# A nanobody against a bacterial plasmid stabilization protein

The target, a bacterial plasmid stabilization protein: MSFTLLLERQAEKELRSLPRQILKRIDKRLLALAKDPWPRGSAKLKGKESEGWRIRAGDYRILYTVDSTRNEIKVYRIKHRREAYR

The starting binder, a 126-residue nanobody: QVQLVESGGGLVQPGGSLRLSCAASGFDFEYSRMNWVRQPPGKGLEWVSGIRGFTDLTTYADSVEGRFTIIRDNDKKMVYLQMTSLKTEDTAVYYCAKDRGTVYGDPPPPGALDSEGQGTQVTVSS

Folding the sequences together gives this model.
Amino acid sequence: MSFTLLLERQAEKELRSLPRQILKRIDKRLLALAKDPWPRGSAKLKGKESEGWRIRAGDYRILYTVDSTRNEIKVYRIKHRREAYR
Amino acid sequence: QVQLVESGGGLVQPGGSLRLSCAASGFDFEYSRMNWVRQPPGKGLEWVSGIRGFTDLTTYADSVEGRFTIIRDNDKKMVYLQMTSLKTEDTAVYYCAKDRGTVYGDPPPPGALDSEGQGTQVTVSS
């Protein structure tokens, strides 16, 4: 089953600011995520203000939500893992 | 203003080769996924191939895999389709089309492609 994956505006800005080699790695990861929203290493986020899931791509974390009724994935953040403590 | 201008079509015999070109302007080319679609005579549009904006990741329809190669040149804002081992069934008007680089799906979902050019005719006939 394949999903449509969309980058929300903040995640798009974050992706565009990354070095090209990291961009390529994240692009491949996002393509794979569209085919399987819960790959090995995915983790559910907790709390009312933290929705959805996260996966890693190198030193970066990709934060996303899944809407199975519309077959949609929305990536809302792409952050360096050190920035995740902020 | 988005502009996509296709060229390089022509008449070739079965087994022949052609290289199609698409000149792009008016949008953030590096972020856009670029695609080739075709319309065979009397039929609807058929997706052929796609190439992602920041990677060299390419995808192909089963009917053309192994025979066609999609290439992008971000410096020149060009997309190419290198076609080899052409068959009569490849006869069609070929269009290049973009989608936003923020949409992931292979092939792209219906309605995600934006085709603005006049296309270029490829005719494969003995």

The site combines a target strand, Thr4 to Leu7, with the loop before it and a neighbouring helical surface. There, Leu15, Leu23, Leu30 and Leu31 lie among charged residues, including Glu12, Arg16, Arg20 and Asp27. Numbering is sequential along each chain and follows no antibody convention.

All structures and binding effects described here are computational predictions, not measurements. Each step mutates the parent, the best binder so far, and only improvements are carried forward.

## Step 1: R52K

Binder Arg52 forms a salt bridge with target Asp27 and rests against Leu31. Probably, R52K leaves the binder holding the target less tightly. The variant cannot be placed reliably. Since the charge is conserved, lysine's shorter reach may matter in this parent.

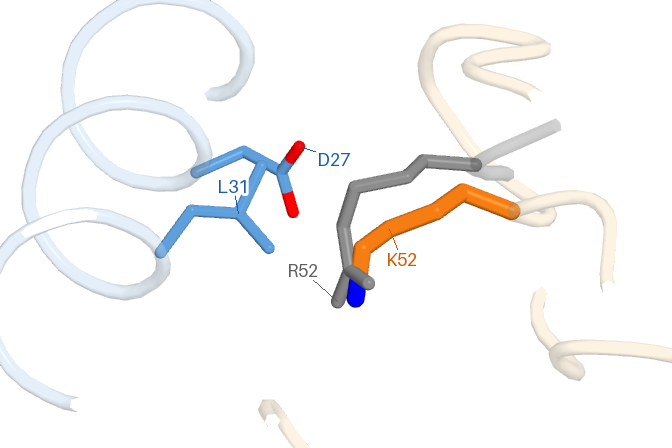
R52K beside Asp27 and Leu31, with the old side chain gray, the new one orange and target residues blue. These views use one predicted model apiece and draw its polar contacts as dashes; the text goes by what most predictions agree on, which may be fewer bonds.

## Step 2: T102Y

Binder Thr102 makes a backbone hydrogen bond with target Leu7 and packs against Leu7 and Glu12. Introducing T102Y decreases predicted affinity. No dependable binding geometry emerges, perhaps because the ring crowds the paired backbones.

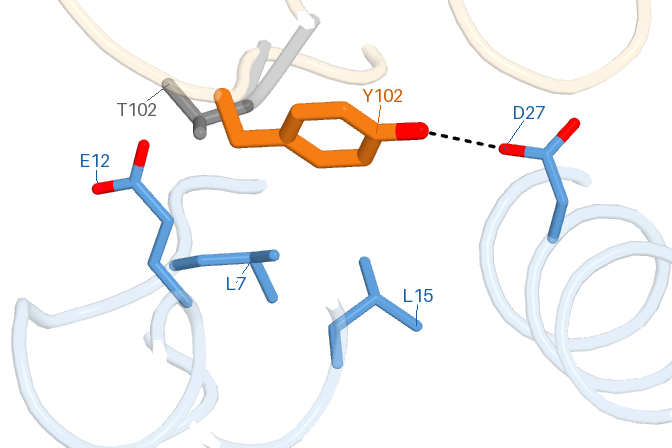
T102Y with target Leu7, Glu12, Leu15 and Asp27.

## Step 3: T102R

The same threonine, next to target Glu12, becomes positively charged arginine. For this binder, T102R is predicted to hinder binding. Its contacts are uncertain, but charge complementarity apparently cannot make up for losing a compact, β-branched residue.

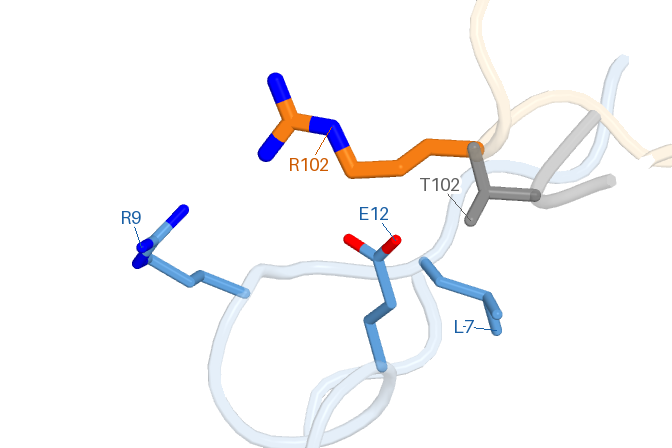
T102R with target Leu7, Arg9 and Glu12.

## Step 4: R52V

Valine replaces the arginine that meets target Asp27 and Leu31. With R52V, the complex is expected to form less readily. The model settles on no clear arrangement, plausibly because valine is short and cannot form the salt bridge.

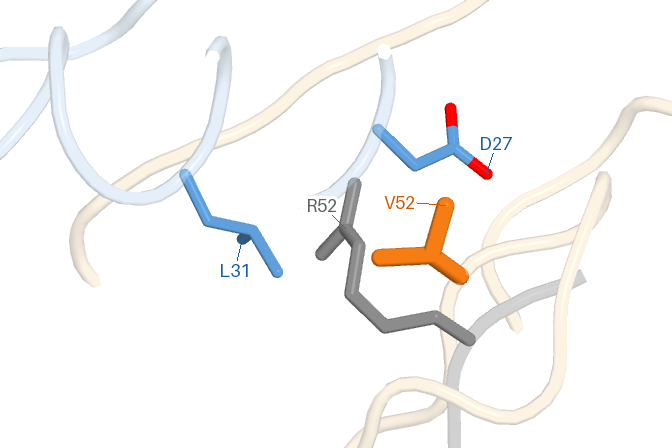
R52V near target Asp27 and Leu31.

## Step 5: T55Y

Binder Thr55 lies against target Asp27 and hydrogen-bonds to it. T55Y probably loosens the modelled complex. The variant's position is doubtful, and tyrosine may be too large to sit this close to the helix.

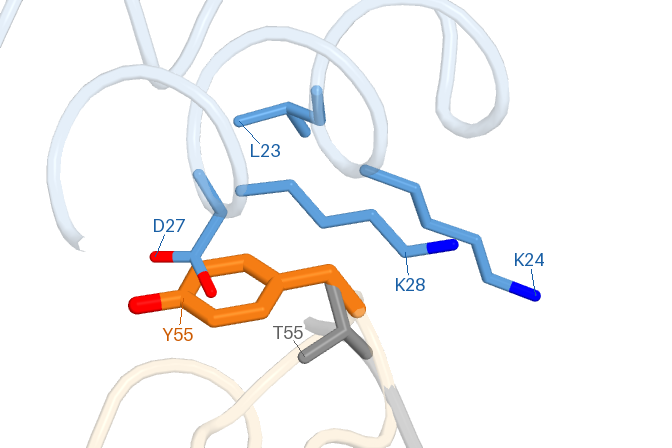
T55Y superimposed on the parent's pose, with target Leu23, Lys24, Asp27 and Lys28.

## Step 6: T102E

Glutamate replaces the threonine touching target Leu7 and Glu12. Introducing T102E lowers computed affinity. No new contacts can be trusted, though repulsion from Glu12 could compound the loss of β-branching.

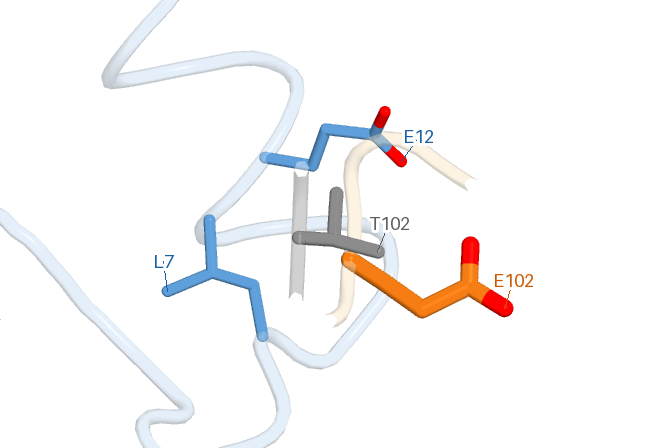
T102E beside target Leu7 and Glu12.

## Step 7: Y31E

Binder Tyr31 leans on target Arg16. Y31E is predicted to hinder binding. Although glutamate could pair with arginine, no convincing complex results, suggesting that the ring's packing surface is worth more here than an opposite charge.

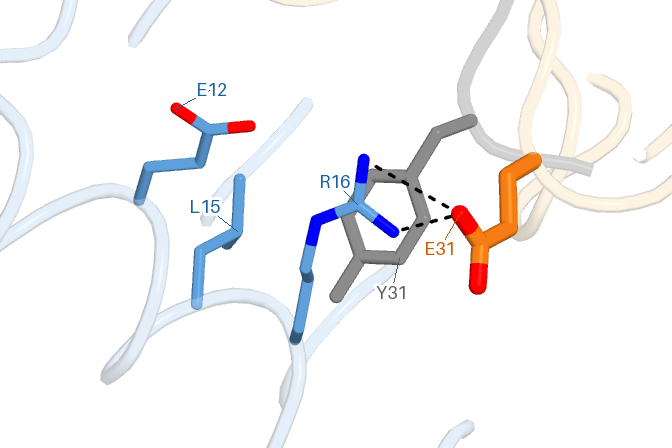
Y31E with target Glu12, Leu15 and Arg16.

## Step 8: D106I

Binder Asp106 only grazes target Leu31. If the binder undergoes D106I, its complex is expected to form less readily. The binding mode becomes uncertain, and so marginal an original contact does not explain the loss.

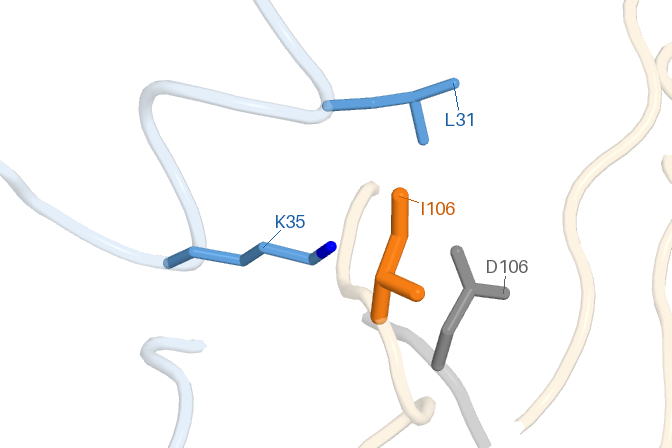
D106I near target Leu31 and Lys35.

## Step 9: F54N

Binder Phe54 sits against target Leu23. F54N probably leaves the binder less tightly bound in the model. No reliable placement is found; small, polar asparagine is presumably a poor partner for leucine.

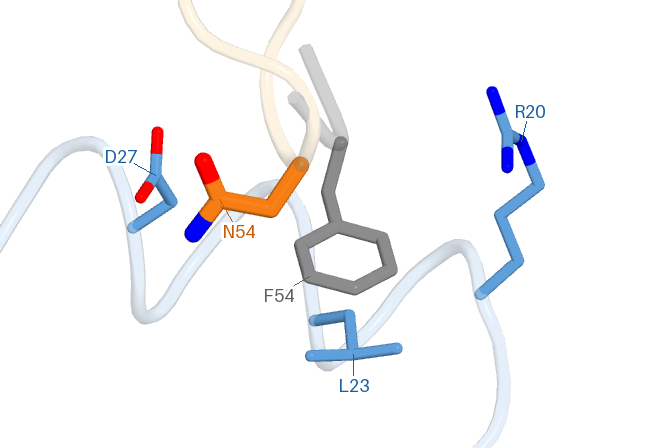
F54N overlaid on the parent's pose, with target Arg20, Leu23 and Asp27.

## Step 10: L57K

Binder Leu57 brushes target Leu31. Introducing L57K reduces predicted affinity. The new contacts are unresolved, but a charge may be unwelcome beside this nonpolar surface.

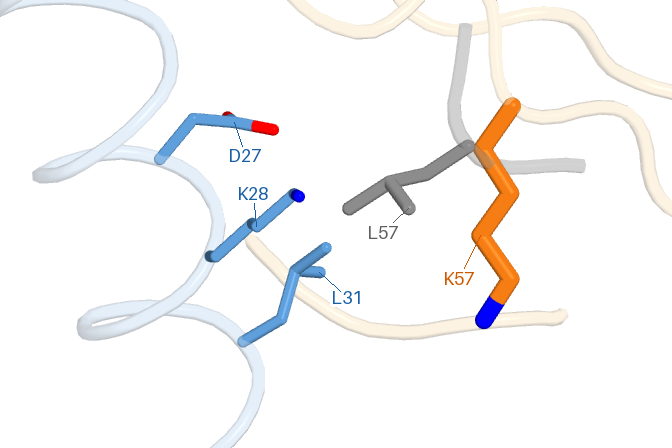
L57K with target Asp27, Lys28 and Leu31.

## Step 11: T102L

Leucine replaces the threonine packed against target Leu7 and Glu12. For this binder, T102L is computed to impair binding. The variant has no well-defined fit. Hydrophobicity alone seems insufficient, perhaps because leucine branches farther from the backbone than threonine does.

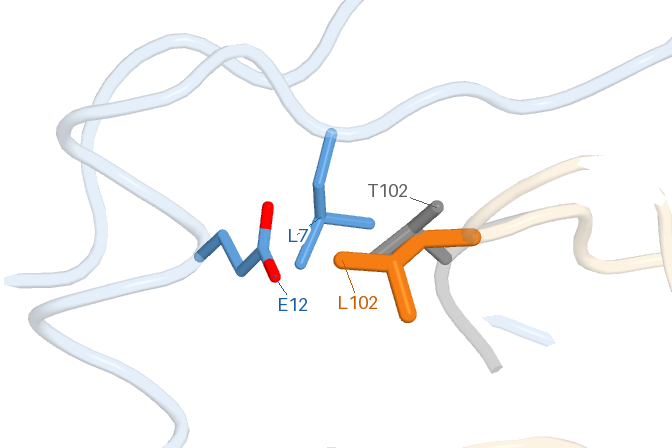
T102L beside target Leu7 and Glu12.

## Step 12: F54Y

This mutation adds a hydroxyl to the ring contacting target Leu23. With F54Y, the complex is predicted to assemble less readily. Its geometry is uncertain; the hydroxyl may lack room or a hydrogen-bonding partner.

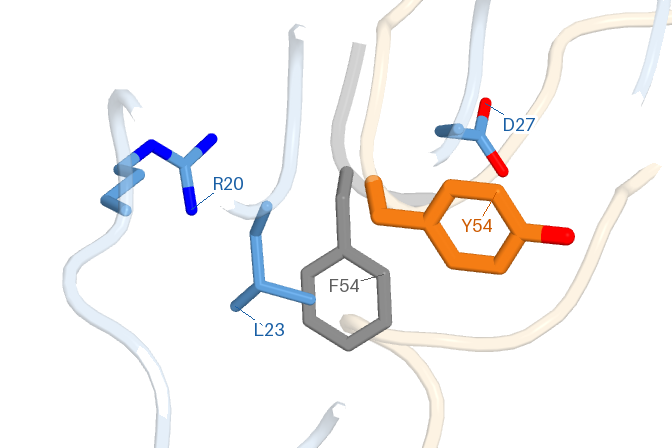
F54Y superimposed on the parent's pose, with target Arg20, Leu23 and Asp27.

## Step 13: Y104H

Binder Tyr104 pairs its backbone with target Leu5, hydrogen-bonds to Asp27, and nestles among Leu5, Leu7, Asp27, Leu30 and Leu31. Y104H probably weakens modelled binding. No trustworthy interface remains, and the smaller, more polar histidine likely cannot both cover the leucines and reach the aspartate.

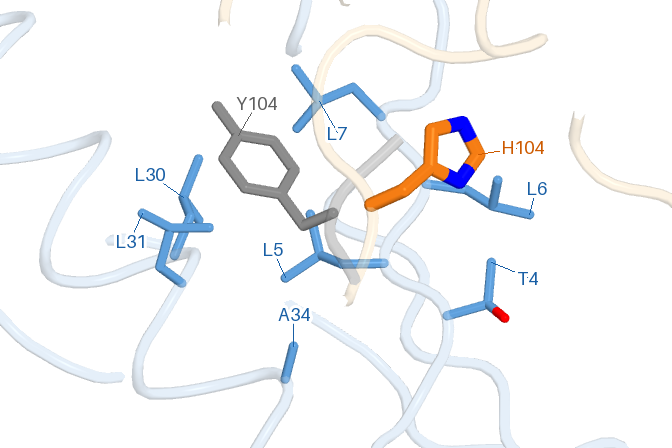
Y104H with target Thr4, Leu5, Leu6, Leu7, Leu30, Leu31 and Ala34.

## Step 14: D106P

Proline replaces the aspartate that skims target Leu31. Introducing D106P increases predicted affinity, and the variant becomes the parent. Pro106 packs against target Ser2, while binder Thr102 gains a hydrogen bond to target Glu12. Since isoleucine also removes the charge without benefit, the gain may come from proline restraining the loop in a suitable shape.

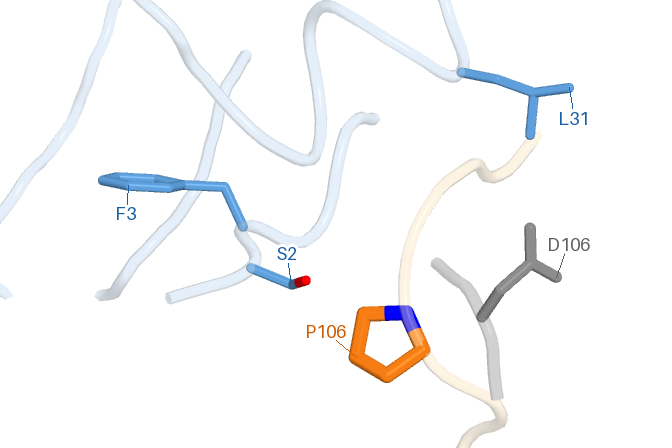
D106P with target Ser2, Phe3 and Leu31.

## Step 15: Y31F, T55S and T102I

In the parent, Tyr31 contacts target Arg16, and Thr55 hydrogen-bonds to target Asp27 while touching Lys28. Thr102 packs against and hydrogen-bonds to target Leu7 and Glu12. Together, Y31F, T55S and T102I are predicted to help binding, and all are kept.

Phe31 now reaches target Leu15 and Leu23 as well as Arg16. Ile102 adds packing against target Leu15 but loses the hydrogen bonds, and Ser55 only brushes target Asp27 and Leu31. Broader nonpolar contact may outweigh the lost bonds, with isoleucine preserving threonine's β-branching. No single mutation can be credited.

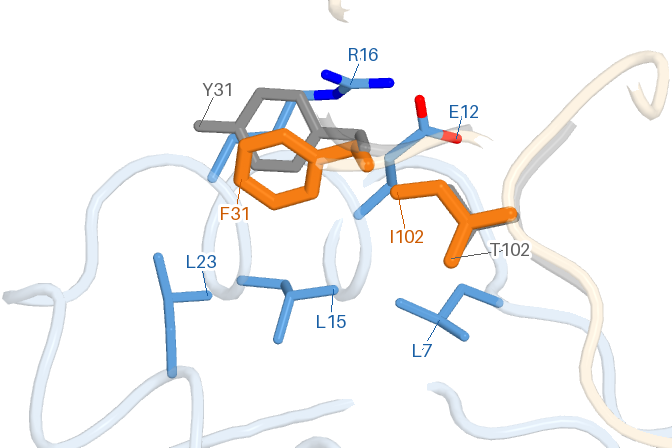
T102I and Y31F with target Leu7, Glu12, Leu15, Arg16 and Leu23.

## Step 16: D28S, F31S and Y104L

Binder Asp28 forms a salt bridge with target Arg16, Phe31 covers target Leu15, Arg16 and Leu23, and Tyr104 spans the target's strand and helix. With D28S, F31S and Y104L, the complex is expected to form far less readily. No credible arrangement survives. Removing a charge and both rings probably strips away several anchors, though their contributions cannot be separated.

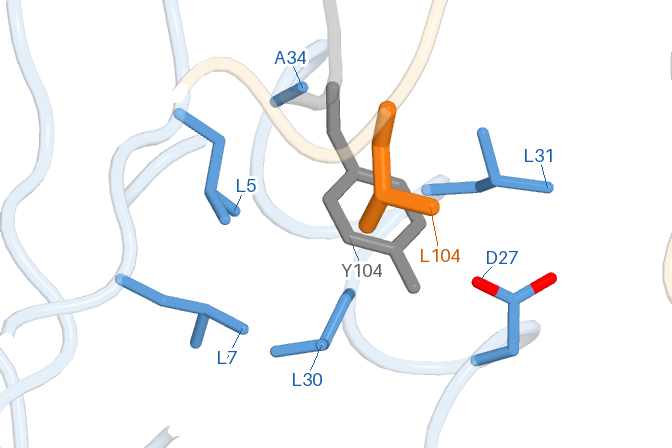
Y104L with target Leu5, Leu7, Asp27, Leu30, Leu31 and Ala34.

## Step 17: R52K

In the current parent, Arg52 touches target Leu31 but no longer bridges to Asp27. Here R52K probably tightens the modelled complex, and it is carried forward. Lys52 restores the salt bridge and keeps the leucine contact, while the backbone of binder Ile102 gains hydrogen bonds to target Leu7 and Glu12. The contrast with step 1 suggests that the intervening mutations shift the fit enough to suit the shorter side chain.

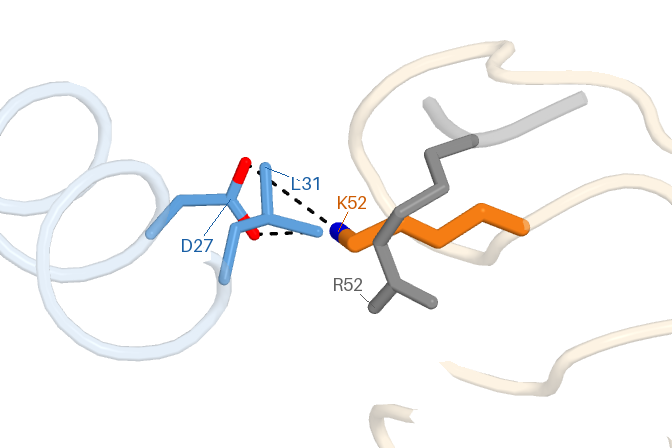
R52K beside target Asp27 and Leu31.

## Step 18: K52T, G101K and V103T

Binder Lys52 engages target Asp27 and Leu31. Gly101 lightly touches target Glu12, and Val103 skims target Thr4 to Leu6. Introducing K52T, G101K and V103T greatly decreases predicted affinity.

Thr52 offers target Asp27 a hydrogen bond in place of the salt bridge, and binder Ser55 settles against that aspartate. Lys101 grazes target Leu6 and Thr103 packs against it, but binder Ile102 loses its backbone hydrogen bonds. The lost charge pair and disturbed strand pairing may both contribute.

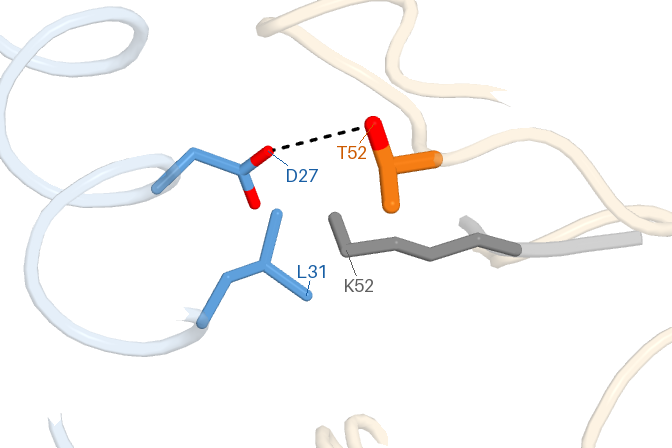
K52T near target Asp27 and Leu31.

## Step 19: D28E, G101V and I102P

Binder Asp28 pairs with target Arg16, and Gly101 just reaches target Glu12. Ile102 bonds through its backbone to target Leu7 and Glu12 and also contacts Leu15. Together, D28E, G101V and I102P are predicted to hinder binding severely. The variant cannot be positioned with confidence. Proline lacks the amide hydrogen used in strand pairing, a plausible cause, although the other mutations may share responsibility.

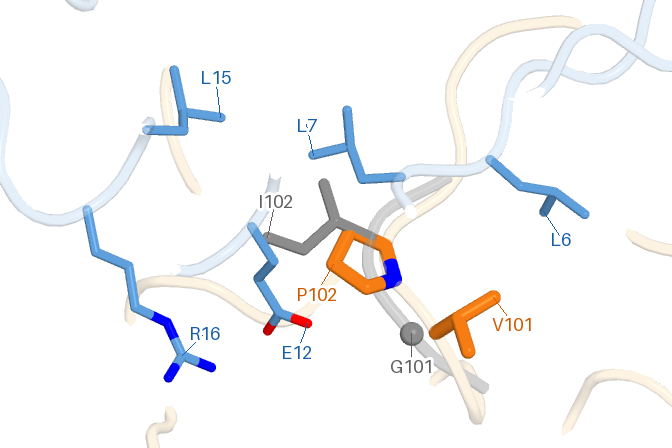
I102P and G101V with target Leu6, Leu7, Glu12, Leu15 and Arg16.

## The final design and what the target wants

The best design comes from step 17 and carries Y31F, R52K, T55S, T102I and D106P. It is predicted to bind far better than the starting nanobody, with a confidently modelled interface.

Final sequence: QVQLVESGGGLVQPGGSLRLSCAASGFDFEFSRMNWVRQPPGKGLEWVSGIKGFSDLTTYADSVEGRFTIIRDNDKKMVYLQMTSLKTEDTAVYYCAKDRGIVYGPPPPPGALDSEGQGTQVTVSS

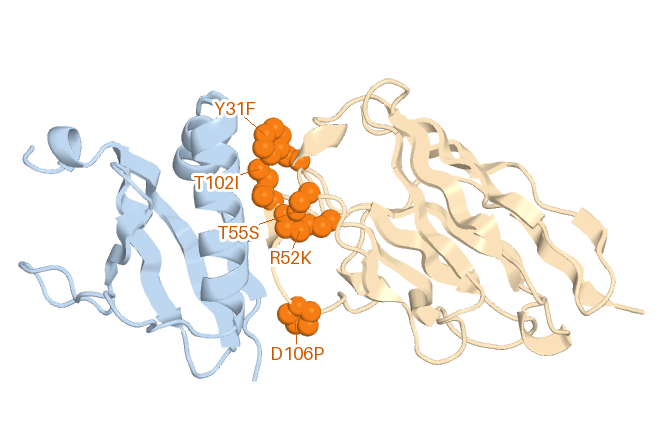
The final complex, with the target pale blue, the binder pale orange and side chains that differ from the start as orange spheres.

The predictions favor a binder loop that pairs with the target strand, through Ile102 to target Leu7 and Tyr104 to target Leu5. Position 102 appears to suit a compact, β-branched side chain, and position 104 a tyrosine that covers the leucines while hydrogen-bonding to target Asp27. Proline at 106 meets target Ser2 and may steady this loop.

On the helical surface, they favor phenylalanines at binder positions 31 and 54 around target Leu23, and Leu57 against target Leu31. Polar partners complete the interface. Target Asp27 takes a positive residue at 52, lysine in the final setting, and a small hydroxyl-bearing one at 55. Binder Asp28 and Glu30 form salt bridges with target Arg16 and Arg20, respectively.

The predictions disfavor bulk at 55, long or aromatic side chains at 102, and more polar replacements at 31, 54, 57 and 104. As position 52 shows, a conservative mutation can be worth revisiting once its surroundings change.